Nanobody design against a DUF4830 domain-containing protein

The starting design is a nanobody that sits against a DUF4830 domain-containing protein from Bacillales, mainly through its CDR3 loop.

Target sequence: MRSKGIYFISLILLLVACSAQENEQHNKYLSEYGWHAKKLLAKETFVLKMPEELLVNYEANALFFFREYEGEEVTQFLYLLKERDTERERLKAVIYECNGEIIGGHGILPNWIPGIFRLEDKERLQEDKKI

Starting design: QVQLVESGGGLVQAGGSLRLACIASGRTSIINTMAWFRQAPGKEREFVAAINRNDGSTYYGESVKGRFTISRDNAKNTVYLQMNRLKPEDTAVYFCAASLVQYSGELTEEMVDFWGQGTQVTVSS

Modelled complex:
């Protein structure tokens, strides 16, 4: 007695397991730099095509991976972080994947110039009283 | 910091048109998405339209699709909302919004990094 309901339940469990593994990978990546995800806000897949001005601004902040992946299909993950800025607003982080592998990421701190930061910079941001 | 300043709001008769502008200033080179939201009295703020800098793609809320057009002038760091065939239900405070990342659909408030102060649009019957 094999029903479509049993097959459907097995497929759902597979999808949940893949999502849990993806979340674990992202949590591990963020925690390496001292960040903790609270909530996934958005997941977007697109062909990476950045105007030169935008790309230069990322590179001025030591975020160099975008140029290597120009023209590739990437998946962007936007996370709300548990950590807060000095105005008690939660920070955000972005993780990029290509072919299922993390290719890089950065933080968002919109009240601080330039508004983006390297994930590696948590201690510096604390010392500079940005967070 | 990025600062967003809206203009072009006002009183208009139903069936009429208005063009809103949002001028971005400060470190605007980090902005990827510009958007419009609106809030009618006693209601939640709702998404109106968005335009991505990365690929120029645009997205619209269902209630305004076909009547409103979002566009941008990168040289002036300005985004426009052309609102045609206005209805009394379009009466709201319209907010400019900006985000550092690209989106492929409607935005929620949590996705917004910078807000403008808002401009009032009133559509009389």
């Amino acid at each position: 007695m094999r029903s479509k309901g049993i097959y459907f339940i097995s497929l759902i469990l597979l999808l949940v397991a893949c999502s849990a593994q993806e979340n674990e990978q992202h949590n591990k990546y963020l925690s390496e730099y001292g960040w903790h995800a609270k909530k996934l806000l958005a997941k977007e897949t697109f062909v990476l095509k950045m105007p030169e001005e935008l790309l230069v601004n990322y590179e001025a902040n030591a975020l160099f991976f975008f140029r290597e992946y120009e023209g590739e299909e990437v998946t962007q993950f936007l996370y709300l972080l548990k950590e807060r800025d000095t105005e008690r607003e939660r920070l955000k982080a972005v993780i990029y994947e290509c072919n299922g592998e993390i290719i890089g990421g950065h933080g968002i701190l919109p009240n601080w110039i330039p508004g983006i930061f390297r994930l590696e910079d948590k201690e510096r941001l604390q010392e500079d009283k940005k967070i | 910091q990025v600062q967003l300043v809206e203009s072009g709001g006002g009183l208009v008769q139903a069936g009429g048109s208005l063009r809103l502008a949002c001028i971005a200033s400060g470190r605007t080179s980090i902005i990827n998405t510009m958007a419009w939201f609106r809030q009618a009295p006693g209601k939640e703020r709702e998404f109106v339209a968005a335009i991505n800098r990365n690929d120029g793609s645009t997205y619209y809320g269902e209630s305004v699709k076909g009547r409103f057009t979002i566009s941008r002038d990168n040289a002036k760091n300005t985004v426009y909302l052309q609102m045609n065939r206005l209805k009394p239900e379009d009466t709201a405070v319209y907010f400019c919004a900006a985000s550092l990342v690209q989106y492929s659909g409607e935005l929620t408030e949590e996705m917004v990094d910078f807000w403008g102060q808002g401009t009032q649009v009133t559509v009389s019957s």

Numbering runs sequentially along each chain, without an antibody scheme. CDR3 lies across the target's strands, where the binder's Glu110 and Asp113 form salt bridges with target Lys39 and Lys92, respectively. CDR1 and CDR2 reach the target's helical Glu53 and Asn57 and parts of its loops.

All structures and outcomes here are computer predictions, not measurements. Each round makes one or more swaps in the template, the best design so far.

1. Problem: What does N54R do in CDR2? Solution: Predicted affinity is about unchanged, and the template stays. Asn54 hydrogen-bonds to the backbone of target Lys49 and Met50, whereas arginine rests against target Met50 and Pro51. The new packing may roughly offset the lost bonds.

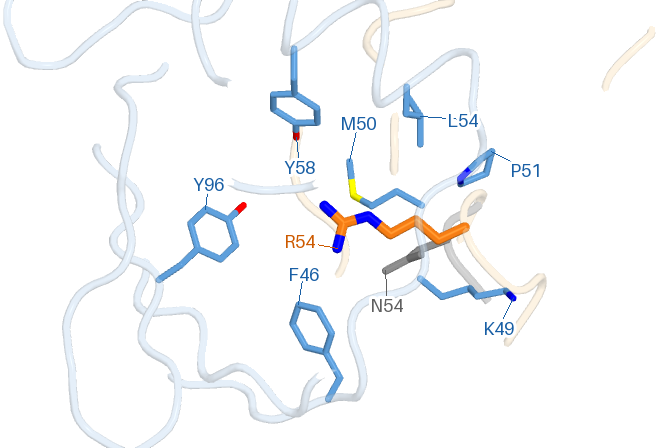
N54R is shown near target Lys49, Met50 and Pro51, with the old side chain gray, the new one orange and target residues blue. These views use one predicted model apiece and draw its polar contacts as dashes; a bond that most other predictions lack is treated as absent in the text.

2. Problem: What follows from S104F and F114L in CDR3? Solution: Predicted affinity holds about level, so neither swap is kept. Phe104 retains the backbone hydrogen bond to target Glu44 but trades serine's additional bond for contact with target Phe46. Binder position 114 switches from target Pro110 to Trp112.

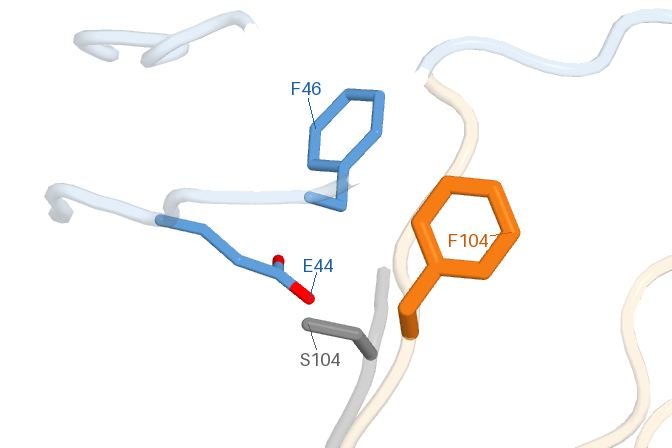
S104F is shown by target Glu44 and Phe46, with the old binder overlaid on the new pose.

3. Problem: How does L100F fare in CDR3? Solution: Predicted affinity increases, and this becomes the template. Like leucine, Phe100 touches target Ile108 and Gly115, but it adds target Pro110 and Ile116 and a backbone hydrogen bond to target Tyr58. The ring probably fills this largely nonpolar patch more fully.

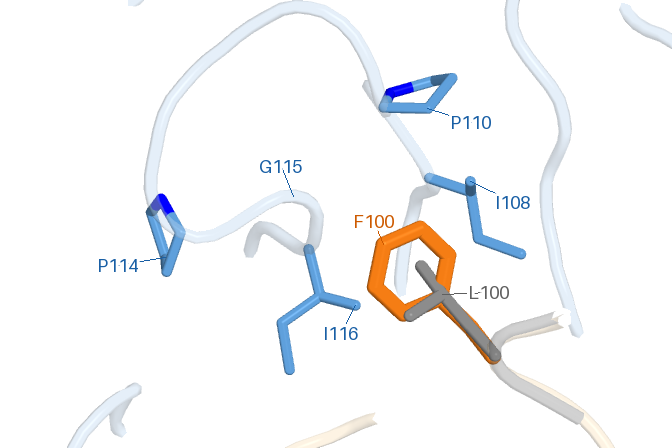
L100F is shown among target Ile108, Pro110, Gly115 and Ile116.

4. Problem: What about I31L in CDR1 with F100W and Y103N in CDR3? Solution: Predicted affinity decreases sharply, and the template stands. The pose shifts, with Trp100 only grazing target Tyr58 and Asn103 losing tyrosine's packing against target Ala42 and Leu78. Leu31 gives up a faint contact with target Leu54. Tryptophan may be too bulky here, though the round cannot separate the swaps.

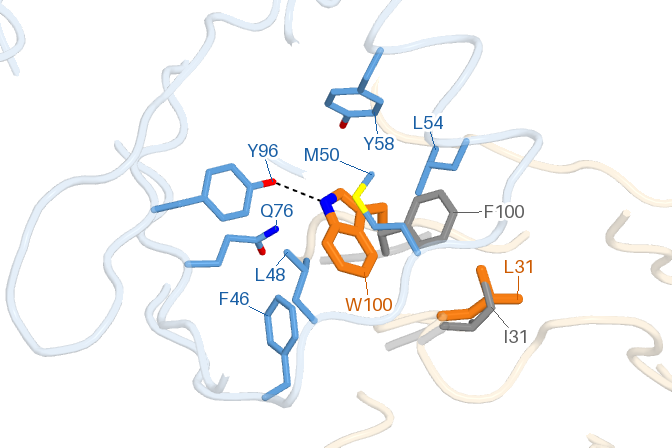
F100W and I31L are shown with target Leu54 and Tyr58, the old binder overlaid on the new pose.

5. Problem: What happens with D55E in CDR2 plus S104N and F114W in CDR3? Solution: Predicted affinity increases, and all three enter the template. Trp114 still lies against target Pro110 and adds a hydrogen bond to its backbone, which an indole NH can donate and a phenyl ring cannot. Glu55 loses aspartate's contact with target Lys49, and Asn104 keeps only the backbone bond to target Glu44. Tryptophan is a plausible contributor, but this round does not isolate it.

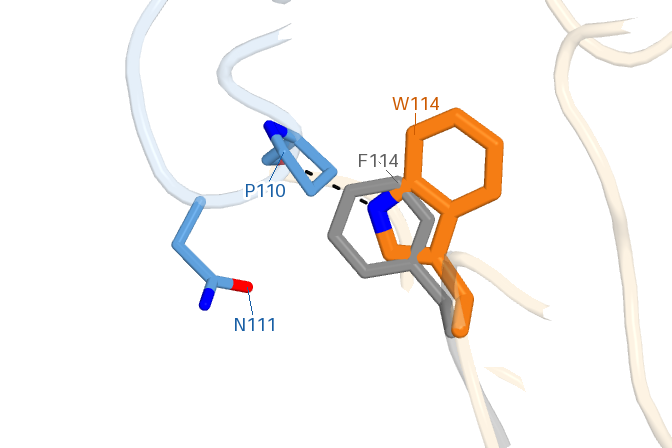
F114W is shown beside target Pro110 and Asn111.

6. Problem: What is the effect of F100A? Solution: There is a large decrease in predicted affinity, so Phe100 stays. In the template, its ring nestles against target Tyr58, His106, Ile108 and Ile116, while alanine scarcely reaches Tyr58 and Ile116. A methyl group probably leaves this patch underfilled.

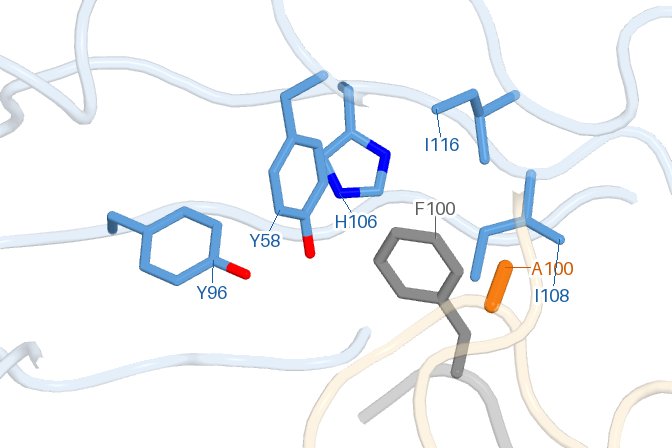
F100A is shown among target Tyr58, His106, Ile108 and Ile116.

7. Problem: What does E110Y do in CDR3? Solution: Predicted affinity hardly moves, and the swap is not adopted. Glu110 pairs with target Lys39 and also contacts target Leu41 and Lys92. Tyr110 instead meets the target stretch from Pro110 to Ile113, in a different pose. The tie therefore says little about the salt bridge's worth in the original arrangement.

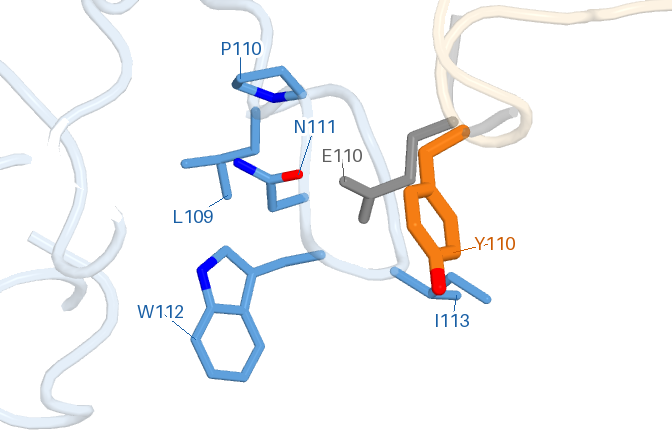
E110Y is shown by target Pro110, Asn111, Trp112 and Ile113, with the old binder overlaid on the new pose.

8. Problem: How does the design respond to Q102T in CDR3? Solution: Its predicted affinity decreases, and Gln102 remains. Both residues touch target Phe46 and make a backbone hydrogen bond to target Gln76, so local contacts do not explain the result. Elsewhere the changes are mixed: binder Arg27 loses its bond to target Asn57, while binder Arg53 gains a salt bridge to target Glu53.

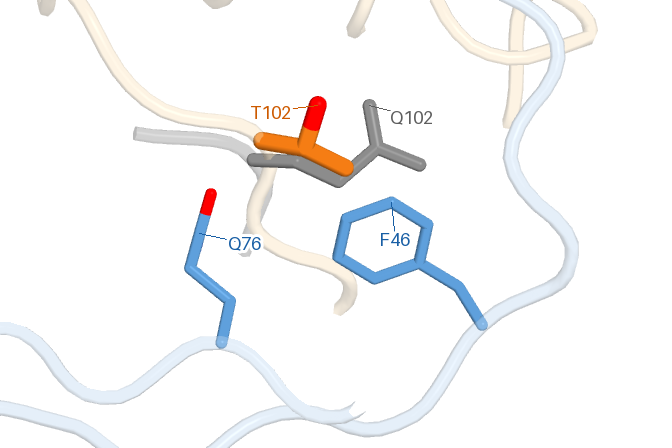
Q102T is shown with target Phe46 and Gln76.

9. Problem: What comes of W114A? Solution: Predicted affinity decreases steeply, and the template keeps Trp114. Alanine has no lasting target contact, forfeiting both the packing and the hydrogen bond at target Pro110. Since phenylalanine and leucine also reach the target from here, side-chain size seems to matter.

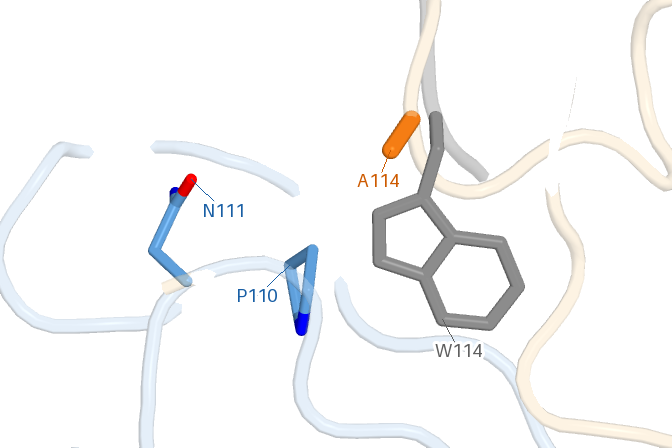
W114A is shown next to target Pro110 and Asn111.

10. Problem: What does R53N change in CDR2? Solution: Predicted affinity decreases, so the swap is dropped. Either residue leans on target Pro51, but binder Phe100 loses touch with target Tyr58 and His106. The cost may be indirect, and it comes despite a new salt bridge from binder Glu55 to target Lys49.

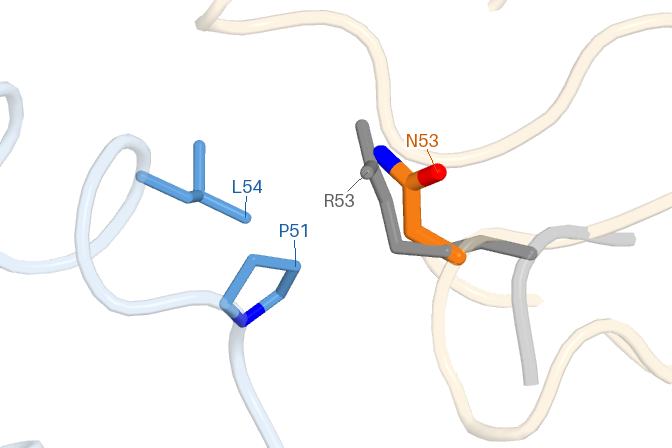
R53N is shown near target Pro51 and Leu54.

11. Problem: How do F100L, V112R and D113N act together in CDR3? Solution: Predicted affinity decreases greatly, and none is kept. No reliable pose emerges, so the new contacts are unknown. The swaps remove the Phe100 ring and the Asp113 charge that pairs with target Lys92, and put arginine where valine brushed that lysine. Lost packing and charge repulsion could both contribute.

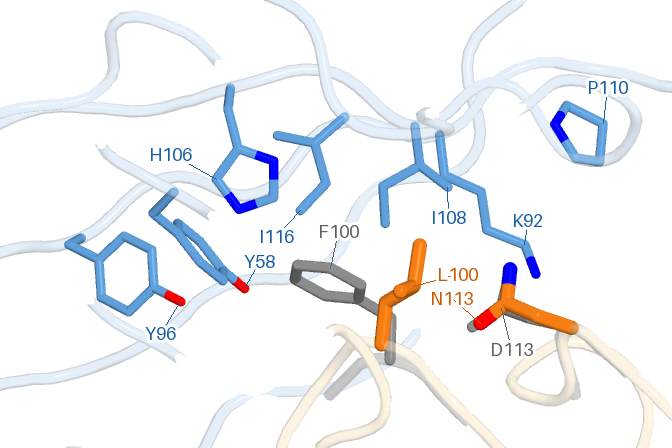
F100L and D113N are shown with target Tyr58, Lys92, Ile108 and Pro110.

12. Problem: What results from S29N in CDR1 with F100L and Y103N? Solution: The combination decreases predicted affinity and is set aside. Ser29 touches target Glu53, whereas Asn29 hydrogen-bonds to target Asn57. Leu100 holds target Ile108 and Ile116 but loses Tyr58 and His106, and Asn103 holds target Glu44 but loses Ala42. Removing the two rings may outweigh the added polar bonds.

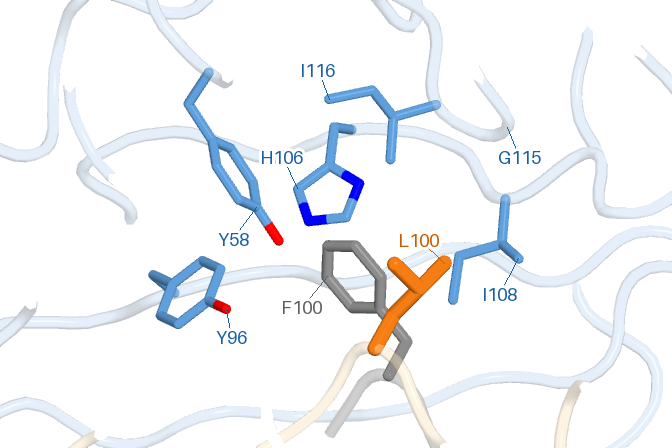
F100L is shown among target Tyr58, His106, Ile108 and Ile116.

13. Problem: How does Q102G fare? Solution: A large decrease in predicted affinity leaves the template as it is. Gln102 contacts target Phe46 and Gln76, while the glycine variant cannot be placed with confidence. Glycine offers no side chain for packing and may make CDR3 too flexible.

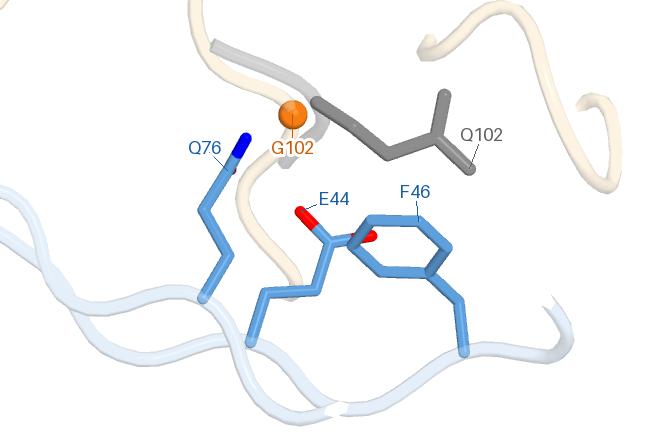
Q102G is shown with target Glu44, Phe46 and Gln76.

14. Problem: What do V101I and N104S do in CDR3? Solution: Together they increase predicted affinity and give a new template. Ile101 meets target Gln76 and Leu78 as valine does, with an extra carbon that may improve the fit. Ser104 restores the side-chain hydrogen bond to target Glu44. Either swap, or both, could account for the gain.

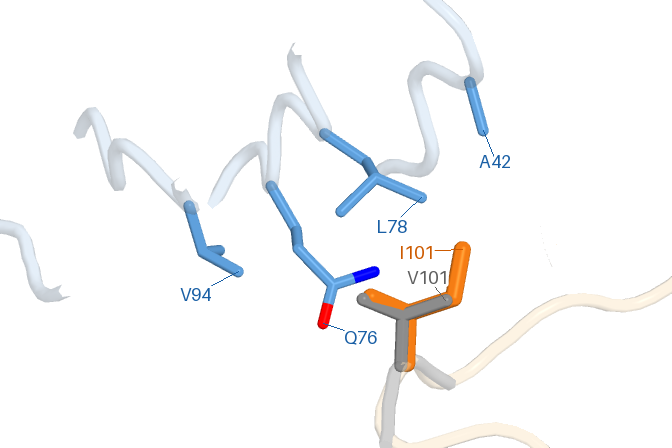
V101I is shown among target Ala42, Gln76, Leu78 and Val94.

15. Problem: What happens with F100L, Q102K and W114F? Solution: Predicted affinity decreases sharply, and the template is retained. Leu100 keeps target Ile108, exchanges Ile116 for Gly115 and adds a backbone bond to target Tyr58. Lys102 preserves glutamine's contacts and adds a salt bridge to target Glu44. Phe114 skims target Pro110, while Trp114 has no persistent contact in this template. These changes hardly explain so large a drop, though binder Tyr103 and Met111 both leave target Ala42, suggesting a disturbed loop.

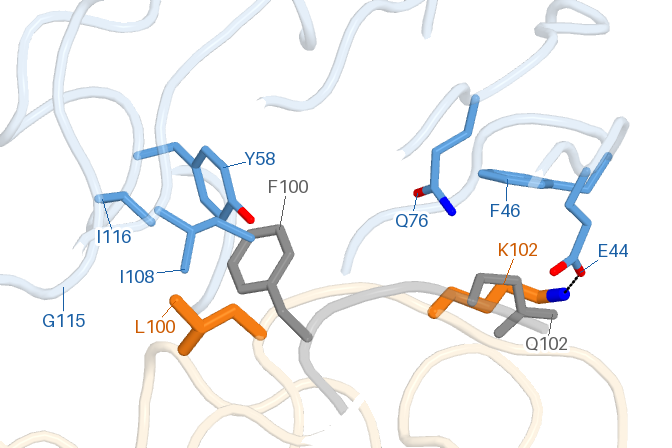
F100L and Q102K are shown with target Glu44, Phe46, Tyr58 and Ile108.

The best design overall comes from round 14 and carries D55E, L100F, V101I and F114W, with position 104 back to serine. Its predicted affinity is far above the start's, and its interface is modelled with confidence.

Final design: QVQLVESGGGLVQAGGSLRLACIASGRTSIINTMAWFRQAPGKEREFVAAINRNEGSTYYGESVKGRFTISRDNAKNTVYLQMNRLKPEDTAVYFCAASFIQYSGELTEEMVDWWGQGTQVTVSS

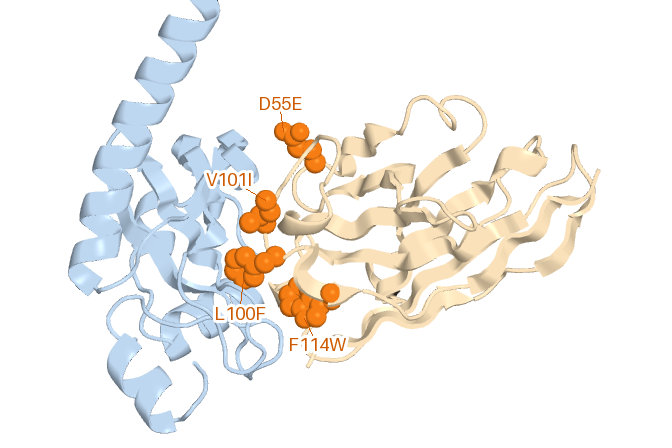
The final complex is shown with the target pale blue, the binder pale orange and side chains that differ from the start as orange spheres.

Against this target, the predictions favor an interface carried by CDR3. They prefer phenylalanine at binder position 100, against target Ile108 and Ile116, and glutamine at 102, against target Phe46 and Gln76. They also favor tryptophan at 114 and, in CDR2, arginine at 53, although neither holds a steady contact in the final model.

Binder Ile101 and Ser104 are supported as a pair, supplying nonpolar packing at target Leu78 and a hydroxyl for target Glu44. Support for the binder's aromatic Tyr103 and acidic Asp113 comes only from combined swaps, while positions 54 and 110 each tolerate the alternative tried.

The predictions argue against alanine at binder positions 100 or 114, glycine or threonine at 102, and asparagine at 53. Leucine at 100 trails phenylalanine, and tryptophan there is suspect, though it is tried only alongside other swaps.